Engineer: The target is a DUF1667 domain-containing protein from Sphaerochaeta: MTREYTCIICPIGCDMVAEIEDNEMISLTGNNCAKGRSYVQQELTDAMRTLSTSVVVKGGELPVASVRLNRPVPKASLFKVMAEAKKVILLAPVRIGQVALKDVAGTGAALIVTKHVDVIH

The starting nanobody, numbered sequentially, is: EVQLVESGGGLVQAGDSLRLSCTASGRTLSNYLVAWFRQAPGKEREFVSVIKPSVGVTDYADSVRGRFSISADSAKNTVYLQMNSLKPEDTAVYYCAVADYYNGNGFNPPKGYDHWGQGTQVTVSS

This is the structural model for those sequences.
């Protein structure tokens, strides 16, 4: 795939086009120096992120339960992960380790409950 | 193998009440999340109500909250949907569905449910 980057290392601010496959840079054009290549490589290395958030719980002592990704996902997927998490509604009780959402944002990762929430009395 | 049988549908007038039943065989409903969904002609299945029978926790779609009530009778392995103040918009085929007790996709979407009944028709005339 191709991606556009703007180098922020020096005042020139080169606009670059990278060819990327399997999170590896295959080629780069538009850089005026080696720092542009290093910048793109660093961005690719930092492209994966973990996430913790909350999902709604109905009928529980708490109205939400904390969740986290069970593995890192692409940075570009984080907003979709959050959007899908906002739609999740669990019915109490919920347990630590429970899967709240499978294959979140098409990444193959899951959101896992990290807080026990008992039934409200 | 679990089988779910819905009953209690019919033709009624607006303002009337009906009670739907969902009886399971082969499995104890107390081990499951049990929900009612409905599907009007030309529309997708939509969530109506959910219960965890062993703990009695419930929830409802906003369109039916205050009018419909879900309950369970563990001795009869049956879940009921009491539908009061029925409206023509409630006309649909009503389905009972069950899923693992800790549903892995939330309780609202139909994709989270493993087994479905055949459905019972509810028709509300004005």
């Amino acid at each position: 795939m191709t991606r556009e980057y703007t180098c922020i290392i020096c005042p020139i601010g080169c606009d670059m086009v990278a060819e990327i496959e399997d999170n590896e840079m295959i080629s780069l054009t538009g850089n005026n120096c080696a720092k542009g290549r290093s910048y793109v490589q660093q961005e690719l290395t930092d492209a994966m992120r973990t996430l913790s958030t909350s999902v709604v719980v109905k009928g529980g002592e708490l109205p939400v339960a904390s969740v986290r990704l069970n593995r890192p996902v692409p940075k570009a997927s984080l907003f979709k992960v959050m959007a899908e998490a906002k739609k999740v509604i669990l019915l109490a009780p919920v347990r630590i380790g429970q899967v709240a959402l499978k294959d979140v944002a098409g990444t193959g990762a899951a959101l896992i409950v990290t807080k026990h929430v008992d039934v409200i009395h | 193998e679990v089988q779910l049988v819905e009953s209690g549908g019919g033709l009624v007038q607006a303002g009337d009440s009906l009670r739907l039943s969902c009886t399971a065989s082969g499995r104890t409903l107390s081990n499951y999340l049990v929900a009612w969904f409905r599907q009007a002609p030309g529309k997708e299945r939509e969530f109506v109500s959910v219960i965890k029978p062993s703990v009695g926790v419930t929830d409802y779609a906003d369109s039916v909250r205050g009018r419909f009530s879900i309950s369970a009778d563990s001795a009869k392995n049956t879940v009921y949907l009491q539908m009061n103040s029925l409206k023509p918009e409630d006309t649909a085929v009503y389905y009972c569905a069950v899923a693992d007790y800790y549903n892995g996709n939330g309780f609202n979407p139909p994709k989270g449910y493993d087994h479905w009944g055949q459905g019972t028709q509810v028709t509300v005339s004005s």

Analyst: All structures and binding effects here are computed predictions, presumably reasonable but not measured.

Engineer: Any binding penalty from N103E, N105S, G106A and P109F in the binder's CDR3?

Analyst: None; a bonus is predicted, and this becomes the parent. E103 turns a glancing contact into a salt bridge with target R95. A106 meets target V88 and pairs backbones with A100, which binder S105 also touches. Unlike proline, F109 nestles against target E84, K87, V88 and L101. No mutation earns the credit alone.

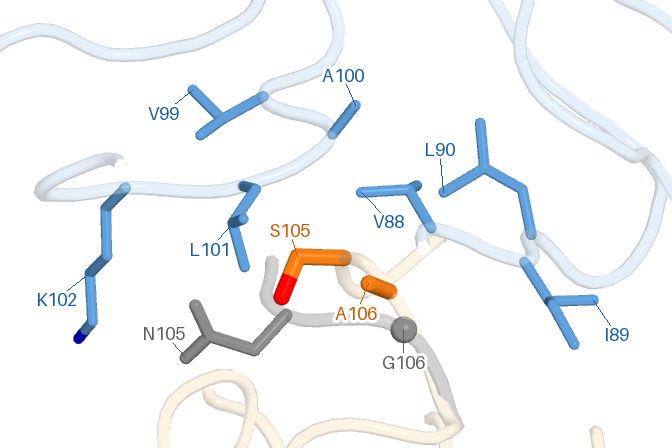
G106A and N105S near target V88 and A100, with old side chains gray, new ones orange and target residues blue. The close-ups each come from a single predicted structure, whose polar contacts are dashed; the text goes by what most predictions agree on, which may be fewer bonds.

Engineer: With G112S in CDR3, does the binder hold on differently?

Analyst: Yes, it is predicted to hold better, so we keep it. Serine only grazes target L101, where glycine had no steady contact. The benefit may be indirect, as binder S105 gains a hydrogen bond to target V99's backbone.

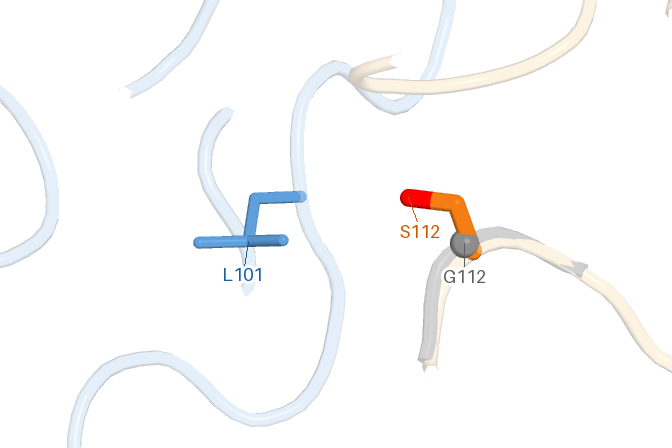
G112S beside target L101.

Engineer: Do V55Y and T58F in CDR2, plus S105G, leave affinity intact?

Analyst: Predicted affinity actually increases, making this the parent. The contacts don't explain why: Y55 touches target P93 and V119 as valine did, F58 stays peripheral, and G105 loses serine's hydrogen bond.

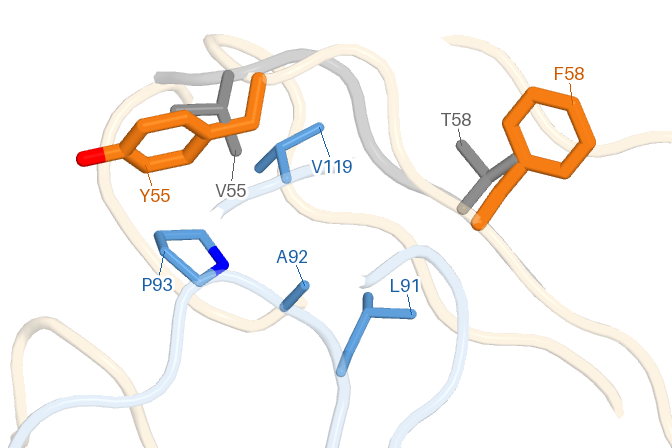
V55Y and T58F near target L91, P93 and V119.

Engineer: Any penalty from the reversion Y55V?

Analyst: None predicted, and no bonus either, so the parent keeps Y55. Valine retains target V119 but loses P93. The previous gain therefore probably came from T58F, S105G or both.

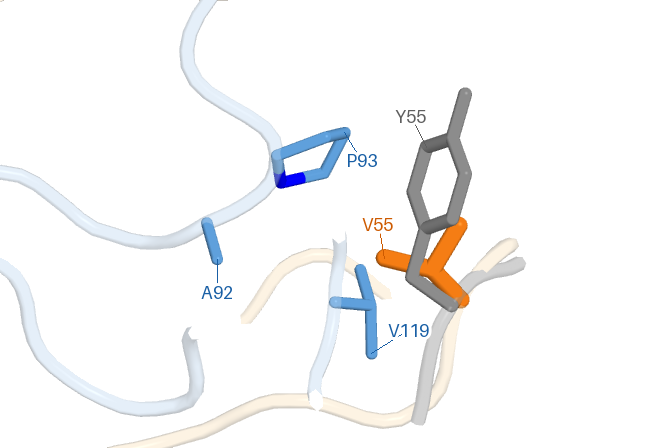
Y55V near target P93 and V119.

Engineer: If we swap in K52L, N108L and K111S, does the hold change?

Analyst: Yes, the modelled hold weakens. In CDR2, K52 hydrogen-bonded to the target backbone at L91 and P93, and in CDR3, N108 did so at K87 and I89. Leucine side chains cannot. S111 also gives up lysine's salt bridge to target E84 and bonds to K102 and D103.

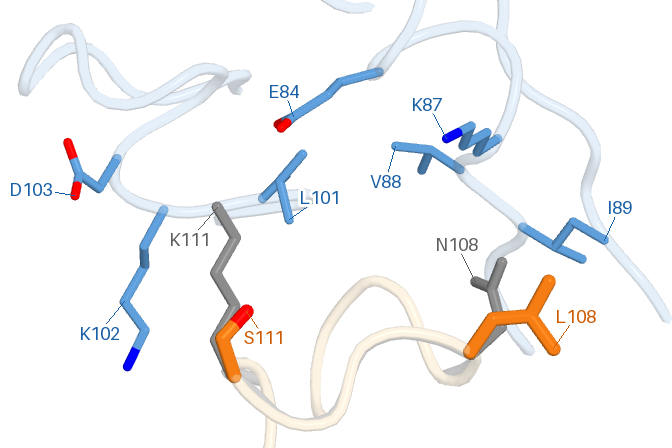
K111S and N108L near target E84, I89 and K102.

Engineer: Is affinity intact with K52L, Y55V, G105N and F109R?

Analyst: No, predicted affinity drops sharply. K52's backbone bonds go, V55 loses target P93, and N105 remains marginal. R109 keeps only target K87 from the patch phenylalanine covered, and binder E103 loses its salt bridge.

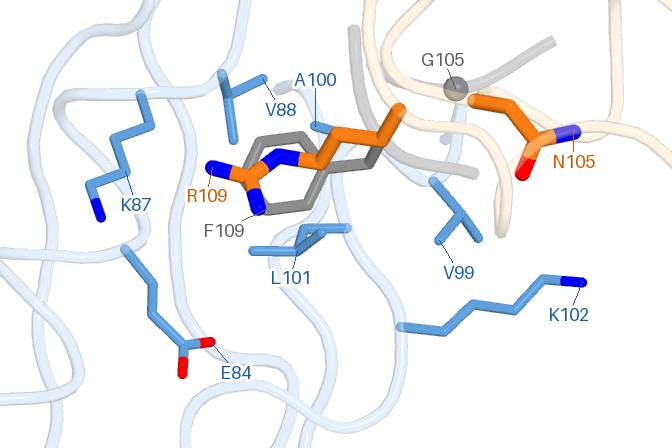
F109R and G105N near target K87, V88 and A100.

Engineer: Any penalty from Y55D, D59L, Y101F and S112R?

Analyst: Yes, a large predicted one. D55 leaves target P93 and V119, a nonpolar surface that probably suits a charge poorly. Binder L33 and V50 also lose target L91. L59 still meets target K58, while binder positions 101 and 112 stay disengaged.

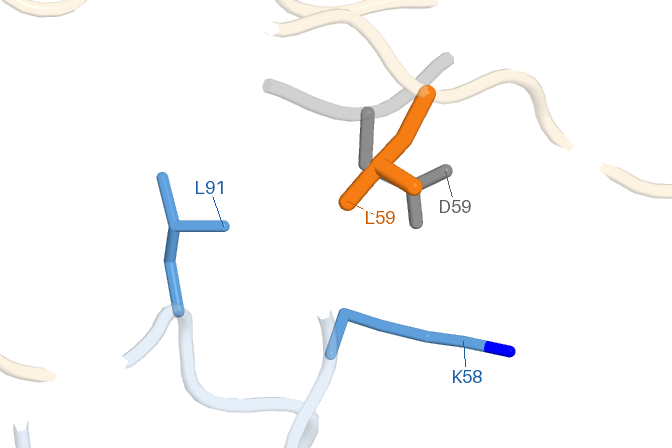
D59L near target K58 and L91.

Engineer: Does the mutant with V57I, F107W, N108I and F109H hold on differently?

Analyst: Yes, far worse in the prediction, with no reliable placement from which to read new contacts. In the parent, V57 touches target L91 and V119, and residues 107 to 109 line the target's K87 to L91 stretch. Replacing them together may spoil that fit.

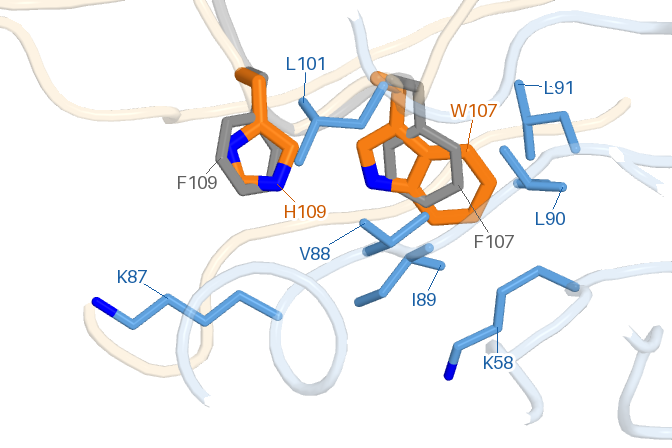
F107W and F109H with target K58, I89 and L101.

Engineer: Do I51D, Y55K, F58I and N108F preserve affinity?

Analyst: No, computed affinity falls steeply. F108 still touches target I89 but lacks asparagine's hydrogen bonds, and K55 loses target V119. Binder positions 51 and 58 remain peripheral, though aspartate at the usually buried 51 might disturb the fold.

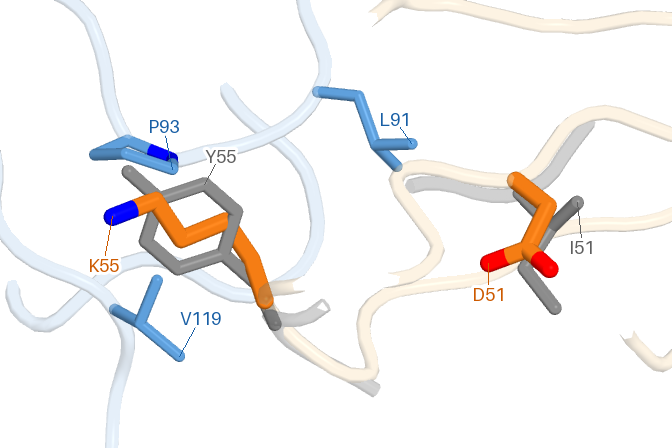
Y55K and I51D near target L91, P93 and V119.

Engineer: Any cost to Y55F, G104H and F107L?

Analyst: Yes, a heavy predicted cost. F55 keeps tyrosine's contacts, and H104 adds a hydrogen bond to target Q98. However, the smaller L107 no longer reaches target K58, and binder E103 loses its bridge to target R95.

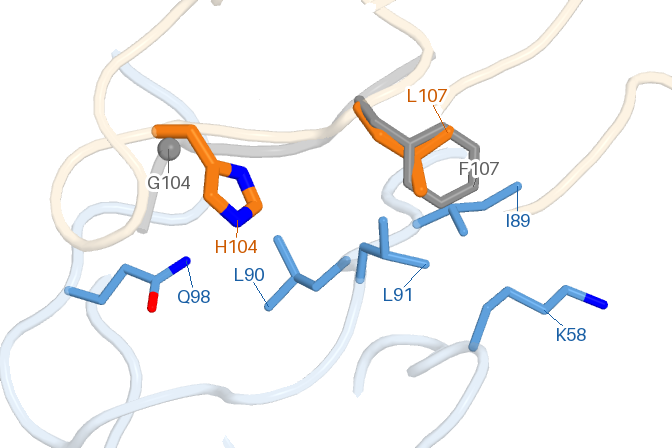
F107L and G104H near target K58, I89 and Q98.

Engineer: Does F109R alone change the hold?

Analyst: Yes, the predicted hold loosens. Arginine merely brushes target L101 and leaves E84, K87 and V88, while neighbouring binder N108 loses its hydrogen bonds. The hydrophobic ring probably anchors this part of CDR3.

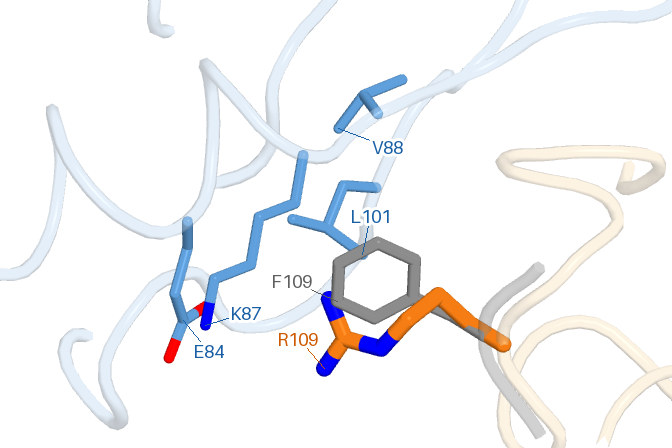
F109R near target E84, K87, V88 and L101.

Engineer: Does Y101L in CDR3 leave affinity intact?

Analyst: Yes, predicted affinity is about the same, and the parent stays. Neither side chain contacts the target steadily, which may explain the tolerance.

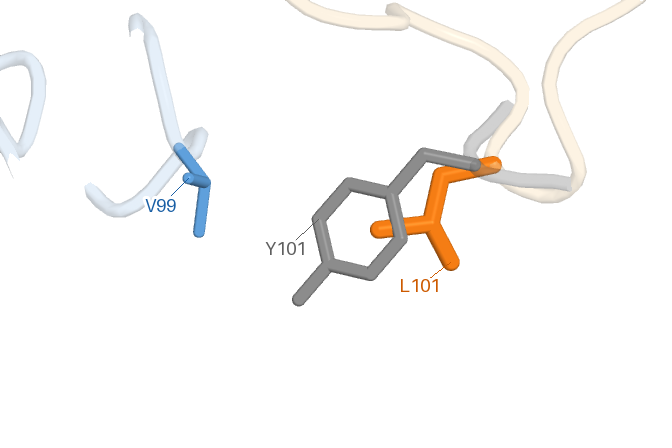
Y101L with target V99.

Engineer: Any penalty from V50I, F58H, N108F and K111N?

Analyst: Yes, a penalty is predicted. I50 keeps target L91 and H58 stays marginal. F108 forfeits the bonds to the target backbone, and the shorter, neutral N111 cannot form the salt bridge to target E84.

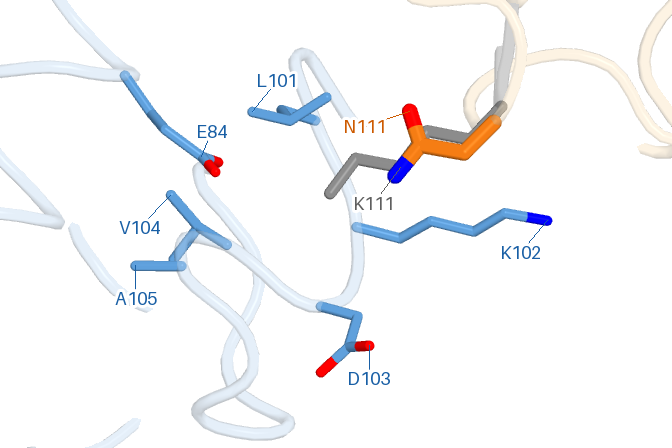
K111N near target E84, L101 and K102.

Engineer: If we swap in A106V, is the hold any different?

Analyst: Yes, it is modelled as far weaker. Valine keeps alanine's contacts with target V88 and A100, but binder N108 lets go of target K87 and I89. The branched side chain may be too bulky, displacing the adjacent loop.

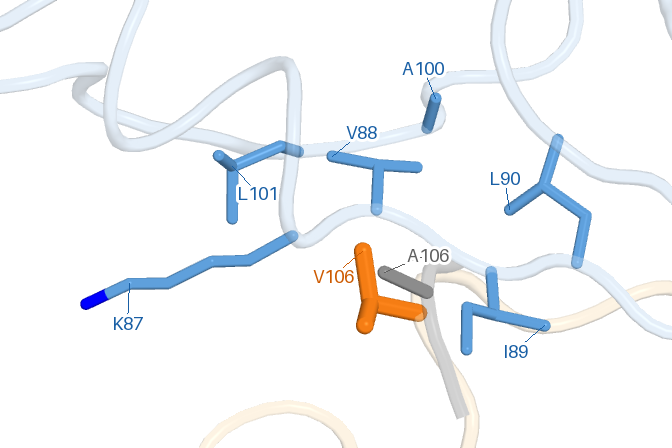
A106V near target V88, I89 and A100.

Engineer: Does affinity survive V50Y, Y55F, F58L and S112G?

Analyst: No, expected affinity plunges. Y50 still touches target L91, but binder K52 loses its backbone bonds, F55 and L58 disengage, and position 112 stays out of contact. Since F55 kept its contacts in an earlier mutant, crowding of CDR2 by Y50 is plausible, though not isolated.

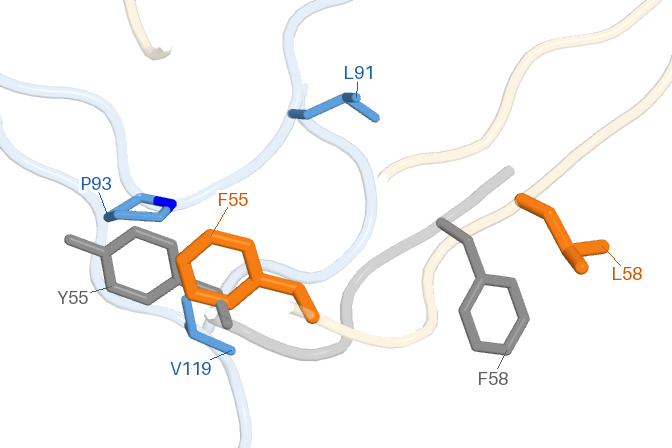
Y55F and F58L with target L91, P93 and V119.

Engineer: Any penalty from Y55I, V57F, E103Q and K111W?

Analyst: Yes, predicted binding suffers. Neutral Q103 and W111 lose the salt bridges to target R95 and E84, although the tryptophan rests against target L101 and K102. I55 leaves target P93 and V119, and F57 trades target V119 for K58.

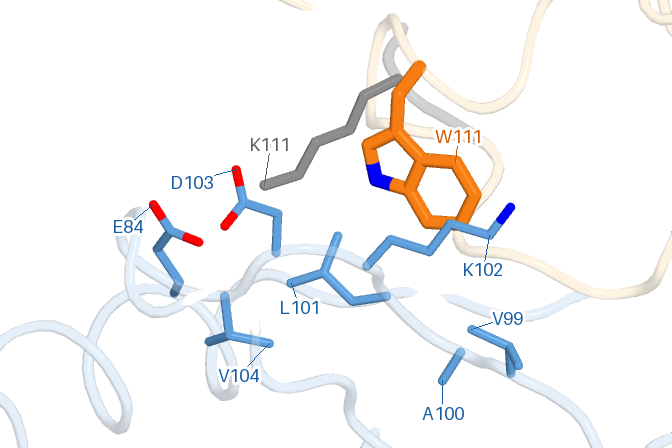
K111W near target E84, L101 and K102.

Engineer: Which design comes out best?

Analyst: The parent carrying V55Y, T58F, N103E, N105G, G106A, P109F and G112S, predicted to bind far better than the start: EVQLVESGGGLVQAGDSLRLSCTASGRTLSNYLVAWFRQAPGKEREFVSVIKPSYGVFDYADSVRGRFSISADSAKNTVYLQMNSLKPEDTAVYYCAVADYYEGGAFNFPKSYDHWGQGTQVTVSS

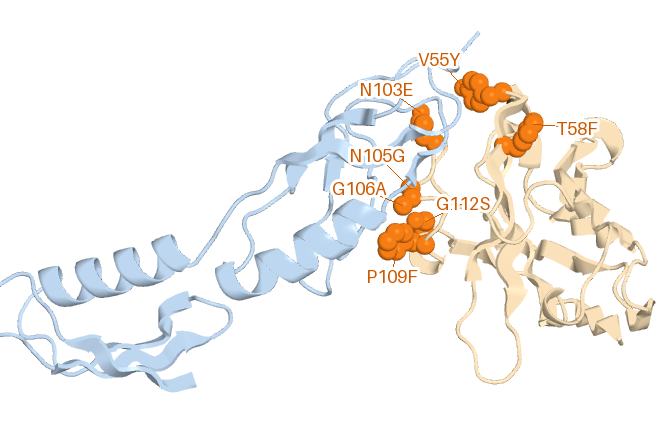
The final complex, with target pale blue, binder pale orange and side chains changed from the start as orange spheres.

Engineer: What does this target want from a binder?

Analyst: The predictions favor a CDR3 fitted along target K87 to L91, with a small alanine at 106, phenylalanines at 107 and 109, and an asparagine at 108 to bond with the backbone. Binder E103 and K111 supply charges complementary to target R95 and E84. In CDR2, they favor K52 for bonds to the target backbone and compact valines at 50 and 57 against target L91. Binder position 55 accepts tyrosine or valine, and 101 tyrosine or leucine.

The clearest things to avoid are valine at 106 and arginine at 109, each unfavorable alone. Removing the salt bridges or the hydrogen-bonding side chains at 52 and 108 also looks costly, though that evidence comes from combined mutations.